# Substitutions in a minibinder against a phosphohistidine phosphatase

The target is a phosphohistidine phosphatase from Bacteroidota.

Target sequence: MKTLYIIRHAKSSWENPTMSDLDRPLNERGKRDAPRMGKRLKEKAIQPSVMISSPAKRAFGTAKRIAEVLGYPKEKIKKEKSLYHGDEVGMLSAVQDINDKHDVAILFGHNPGLTDFVNSLMDGEMDIDNVPTCGVVAFELNLEHWKDAAWGKGKMLFFDYPKSKED

Starting binder: MTARERADAEILGVVRKNNVFLVRVEDRVTGKTEVLFARIFRRDGERRIRVSASVRNPELRARVLAAVERYLAQ

Here is the predicted structure of the unmutated complex.
Amino acid sequence: MKTLYIIRHAKSSWENPTMSDLDRPLNERGKRDAPRMGKRLKEKAIQPSVMISSPAKRAFGTAKRIAEVLGYPKEKIKKEKSLYHGDEVGMLSAVQDINDKHDVAILFGHNPGLTDFVNSLMDGEMDIDNVPTCGVVAFELNLEHWKDAAWGKGKMLFFDYPKSKED
Amino acid sequence: MTARERADAEILGVVRKNNVFLVRVEDRVTGKTEVLFARIFRRDGERRIRVSASVRNPELRARVLAAVERYLAQ
């Protein structure tokens, strides 16, 4: 049994138009939303054994803030290039490459590939129109090895996002 | 530039895996094969098909959708 959390990076800033996309930081809303969503994960007693982020500053910045709330060491967060604007294939590959010693993983990525991946992974007939910034989709995977992760095999546990409720 | 970005890819076939369709294409410029994705789901009791956002070219998106529709009609 493996548990997978897919998180879209929090809201980013467009204040510096000459900055590279890779280096574009979180805005003030994103800096508030990331710890807010970390608190909701903590309230659910979610304790990841691995956190893997796109190397983009906005994704890694989201991961660091959530890690701090969860008590996960920031220096242990792994960076994975395939999560930077990755599509369904790249994101599935990143999941399949997770070491089997980990039973609970969080991945941080970008739309539109993140929303496509979530929907491709989901079993059943449901479809999420859009995973908003700092949105969290949780999956249960009934498998022993991460390499056996496959499209259509994920049971969605919940979908949450900053504006889903007031807190 | 990949087949996902151009209209001239040839659709070779469709395979269904649960709610996902794997649409195999050949890029007519490079001769390489790629797999494009679409999903089936229900909304308000109606079947709907969504082509992956990674397929950027509008004409190719329409052709992928049509291929999946033909597959489902068989």

Every structure and binding outcome here is a computational prediction, not a laboratory measurement.

## R to W at position 39, R to D at position 43

The binder's R39 forms salt bridges with the target's D116 and D127, while R43 pairs with the target's D129. After these substitutions, the modelled interface is far less stable, so the starting design remains the running best.

No reliable bound arrangement emerges. Removing positive charges and adding a negative one probably suits this acidic surface poorly.

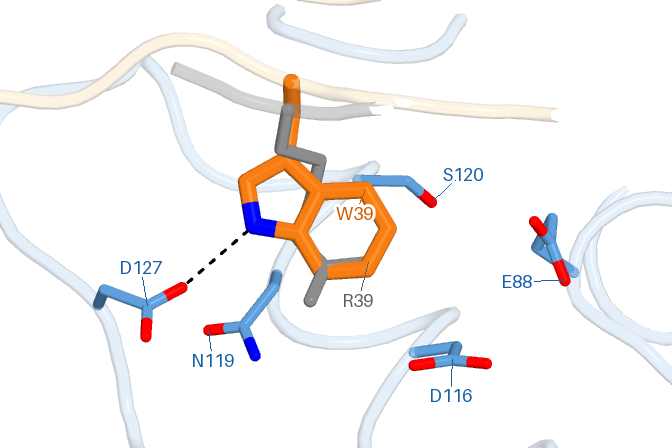
R to W at position 39, with the old side chain in gray, the new one in orange, and target residues E88, D116, N119, S120 and D127 in blue. Only one of the repeated predictions is pictured each time, with dashes for its possible hydrogen bonds; some don't hold up in repeat predictions, and the text doesn't count them.

## E to R at position 34, A to S at position 53

The binder's E34 has no lasting target contact. Its loop residue A53 rests against the target's P112 and hydrogen-bonds through its backbone to the target's D116. Introduce both substitutions and what you get is a large improvement in predicted binding, and a new running best.

S53 keeps those contacts and adds a side-chain hydrogen bond to D116. Elsewhere, the binder's N19 trades a bond to the target backbone at G124 for bonds at S120 and G152, its F41 meets G124, and its R42 loses a backbone bond to the target's E125. The new hydroxyl is a plausible cause, but R34, though it makes no steady contact, may help by making the binder more positive.

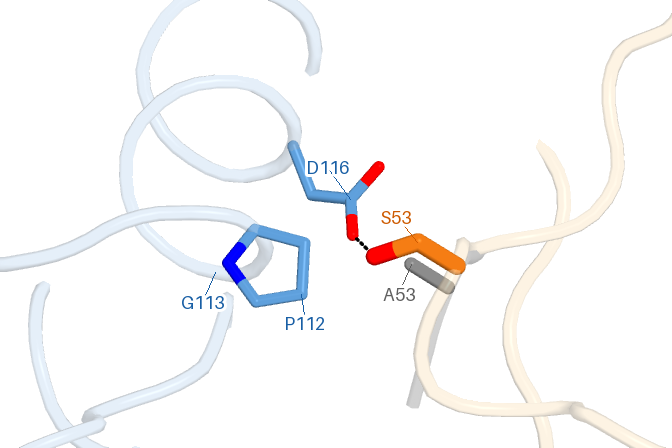
A to S at position 53, with target residues P112, G113 and D116.

## L to Y at position 22, S to L at position 52

The binder's L22, on the second strand, leans against the target's W151, and its loop residue S52 hydrogen-bonds to the target's E88 and D116. This mutant is predicted to engage the target far less tightly than the running best does.

Its placement is uncertain. Leucine cannot replace serine's hydrogen bonds, and tyrosine may crowd W151.

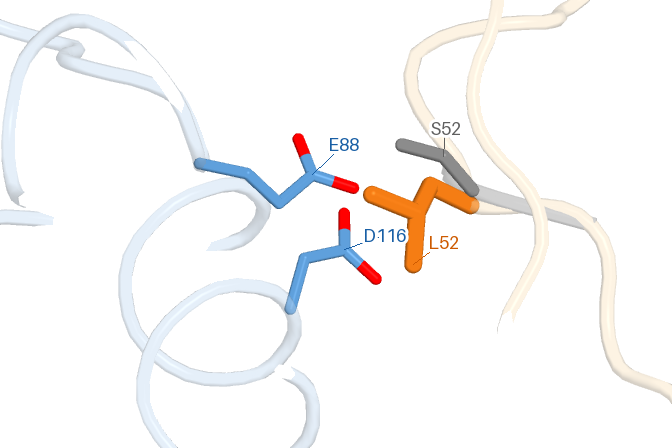
S to L at position 52, overlaid on the earlier design's pose, with target residues E88 and D116.

## F to Y at position 37, F to W at position 41

On the binder's third strand, F37 touches the target's E88, V89 and W151, and F41 lies against the target's G124 and D127. Together, the substitutions give a predicted affinity that is badly compromised.

No dependable complex is available to inspect. Both side chains grow, so either might overfill its site.

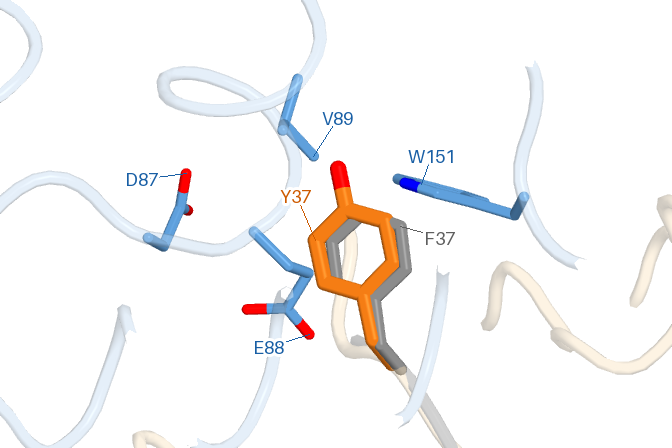
F to Y at position 37, with target residues D87, E88, V89 and W151.

## L to T at position 22, F to A at position 41

Here the binder side chains that meet the target's W151 (L22) and its G124 and D127 (F41) both shrink. The predictions suggest this renders the binder far less potent at binding than the running best.

The mutant finds no convincing position on the target, perhaps because too little nonpolar surface remains to bury.

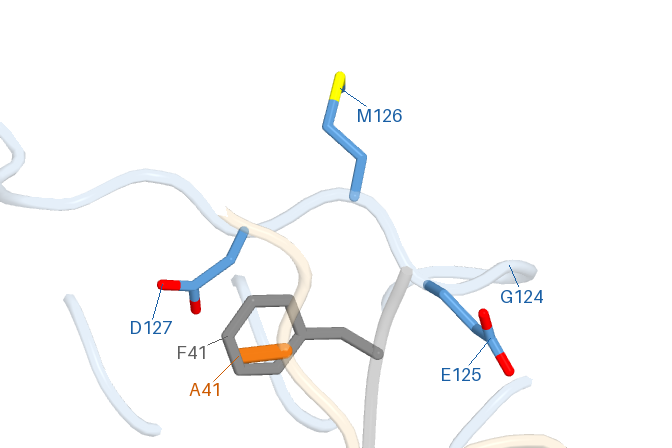
F to A at position 41, with target residues G124, E125, M126 and D127.

## L to Y at position 22, G to R at position 31

The binder's L22 contacts the target's W151, whereas its G31 has no regular partner. The computed interface after this pair is much less stable.

The new contacts cannot be assigned. Tyrosine again may fit poorly beside W151, though replacing a flexible glycine could also strain the binder's fold.

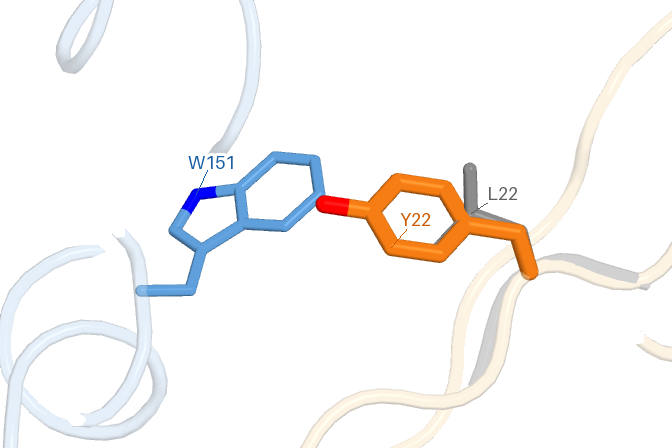
L to Y at position 22, overlaid on the earlier design's pose, with target residue W151.

## K to L at position 17, R to G at position 43

The binder's K17, on the first strand, only grazes the target's W151. Its R43 bonds to the backbone of the target's D127 and forms a salt bridge with D129. Make these substitutions and you get a steep decline in predicted binding.

No clear binding mode appears. Losing arginine's contacts seems the likelier cause, and glycine may also loosen the third strand.

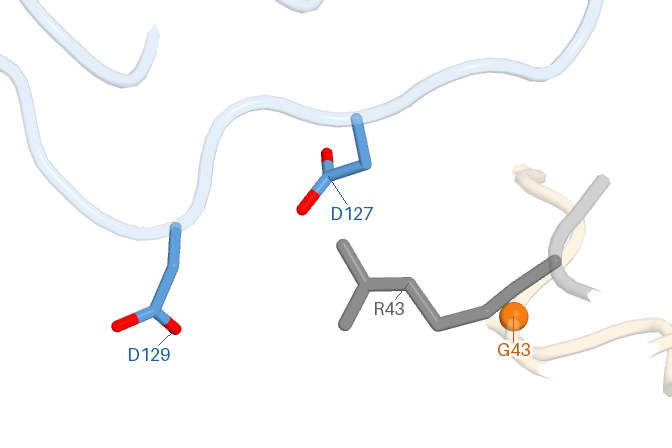
R to G at position 43, with target residues D127 and D129.

## R to Q at position 43, S to K at position 52

Both binder positions face acidic target residues: R43 meets D127 and D129, and S52 meets E88 and D116. The binder bearing this pair is expected to hold the target far less tightly than the running best does.

The bound geometry is unresolved. Glutamine cannot form a salt bridge, and lysine, despite its complementary charge, may be too long for serine's place.

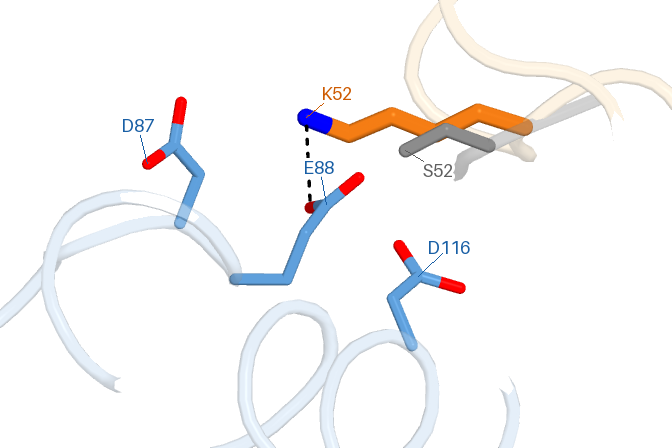
S to K at position 52, with target residues D87, E88 and D116.

## V to A at position 29, S to F at position 52

The binder's V29 sits in a loop without steady target contact, while its S52 hydrogen-bonds to the target's E88 and D116. Introduced together, these substitutions leave the computed affinity severely compromised.

A29 still has no partner, and F52 presses against the target's E88 and S120 without serine's hydrogen bonds. The binder's R39 loses its salt bridge to the target's D116, and its N19 and L22 lose contacts with the target's S120 and W151, respectively. New bonds from the binder's R42 and R43 to the target's E125 and D127 apparently do not compensate. The bulky ring probably displaces its neighbours.

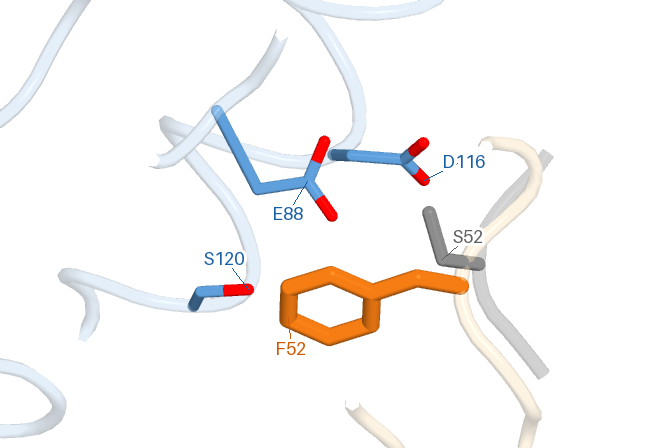
S to F at position 52, with target residues E88, D116 and S120.

## F to Y at position 37, F to K at position 41

The binder's F37 sits against the target's E88, V89 and W151, and its F41 covers the target's G124 and D127. This pair is predicted to make the binder far less potent at binding than the running best.

Y37 retains only V89, and K41 lies along the target's E125 and D127 without forming a salt bridge. The binder's L22 loses W151, and its N19 loses bonds to the target's S120 and M122. Either substitution may shift how the sheet sits.

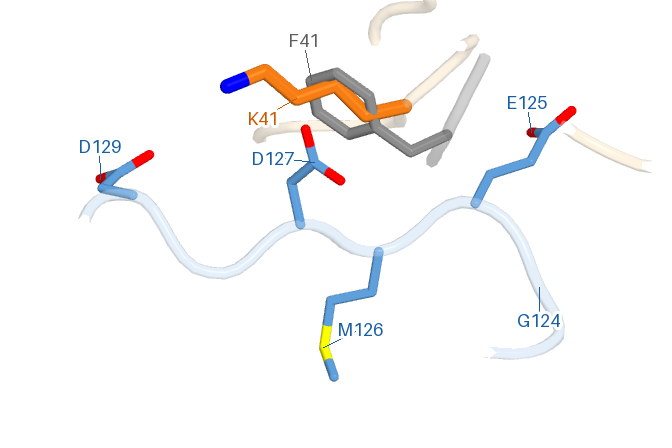
F to K at position 41, with target residues G124, E125, M126, D127 and D129.

## N to I at position 19, R to V at position 50

The binder's loop residue N19 hydrogen-bonds to the target backbone at N119, S120, M122 and G152. Its R50, on the fourth strand, forms salt bridges with the target's D127 and D129. With both replaced, the modelled interface is far less stable.

No trustworthy complex results, plausibly because neither hydrocarbon side chain can reproduce those polar contacts.

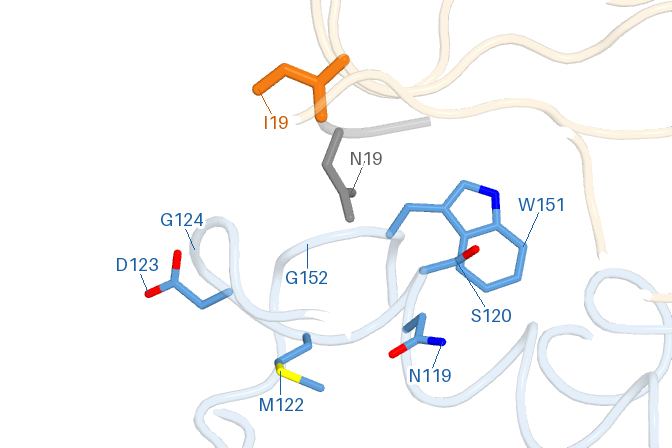
N to I at position 19, with target residues including N119, S120, M122 and G152.

## F to A at position 37, R to L at position 47

The binder's F37 touches the target's E88, V89 and W151, while its R47, on the fourth strand, has no consistent contact. Introduce this pair and you get an improvement in predicted binding. The mutant becomes the running best, carrying R34 and S53 with it.

A37 touches only E88, and L47 gains no partner, so the contacts do not readily explain the gain. A smaller residue at 37 might let the surfaces settle together, but L47 could also contribute.

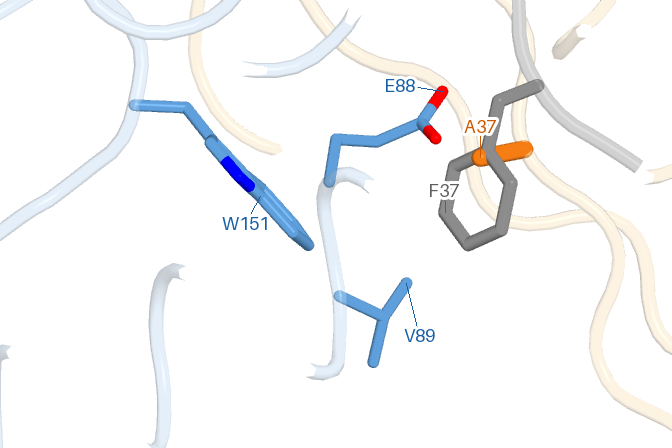
F to A at position 37, with target residues E88, V89 and W151.

## F to T at position 41, S to K at position 54

The binder's F41 still meets the target's G124 and D127, and its loop residue S54 touches and hydrogen-bonds to the target's D87. This mutant is modelled as engaging the target far less tightly than the running best does.

Its position is poorly defined. Threonine lacks the flat ring that seems to suit this target loop, and lysine may not reproduce serine's close fit.

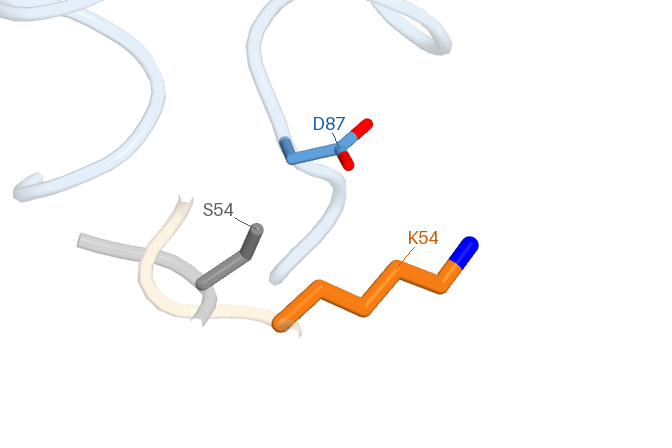
S to K at position 54, with target residue D87.

## N to L at position 19, L to F at position 22

The binder's N19 bonds to the target backbone at S120, M122 and G152, and its L22 adjoins the target's W151. These substitutions give an expected affinity that is sharply reduced.

No reliable contacts can be read. Leucine is about asparagine's size but lacks its amide, which suggests lost hydrogen bonds, although F22 may also crowd W151.

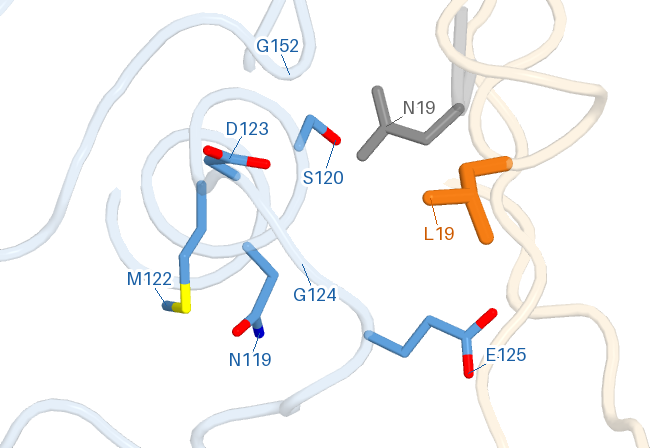
N to L at position 19, with target residues including S120, M122 and G152.

## N to V at position 19, L to F at position 22

The same binder contacts are involved: N19 with the target backbone, and L22 with the target's W151. By prediction, this pair renders the binder far less potent at binding than the running best.

The bound arrangement is again uncertain. Valine also lacks an amide, but because this mutant shares F22 with the previous one, neither position can be blamed alone.

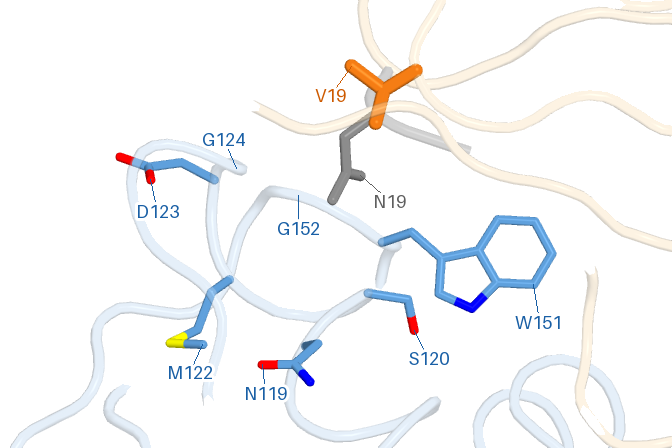
N to V at position 19, overlaid on the earlier design's pose, with target residues including S120, M122, W151 and G152.

## What this target wants from a binder

The overall best design carries E to R at position 34, F to A at position 37, R to L at position 47 and A to S at position 53. It is predicted to bind far better than the start, with a confidently modelled interface.

Final binder: MTARERADAEILGVVRKNNVFLVRVEDRVTGKTRVLAARIFRRDGELRIRVSSSVRNPELRARVLAAVERYLAQ

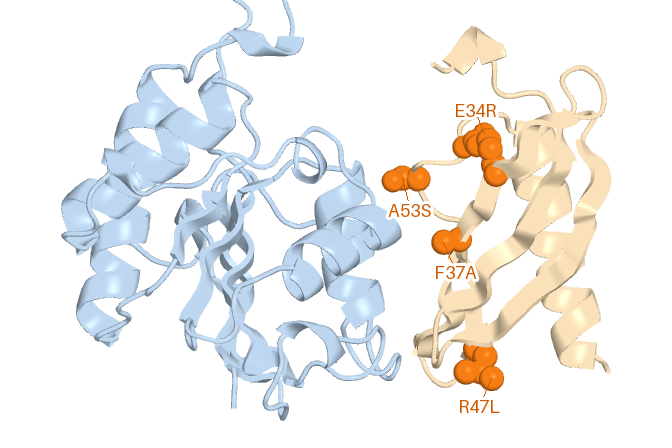
The whole final complex, with the target in pale blue, the binder in pale orange, and side chains that differ from the start as orange spheres.

The predictions favor meeting this acidic surface with a mix of long, positive side chains and small hydroxyls. Binder arginines at 39, 42 and 43 pair with the target's D116, E125, D127 and D129, while serines at 52, 53 and 54 hydrogen-bond to its E88, D116 and D87. They also favor asparagine at 19 for bonding to the target backbone, leucine at 22 beside the target's W151, and phenylalanine at 41 against its G124 and D127. Position 37 needs no ring.

The changes to avoid appear to be nonpolar residues at 19, bulk at 52, loss of the interface arginines, and either larger or smaller replacements at 22 and 41. Because every mutant changes two positions, each single-residue preference remains an inference.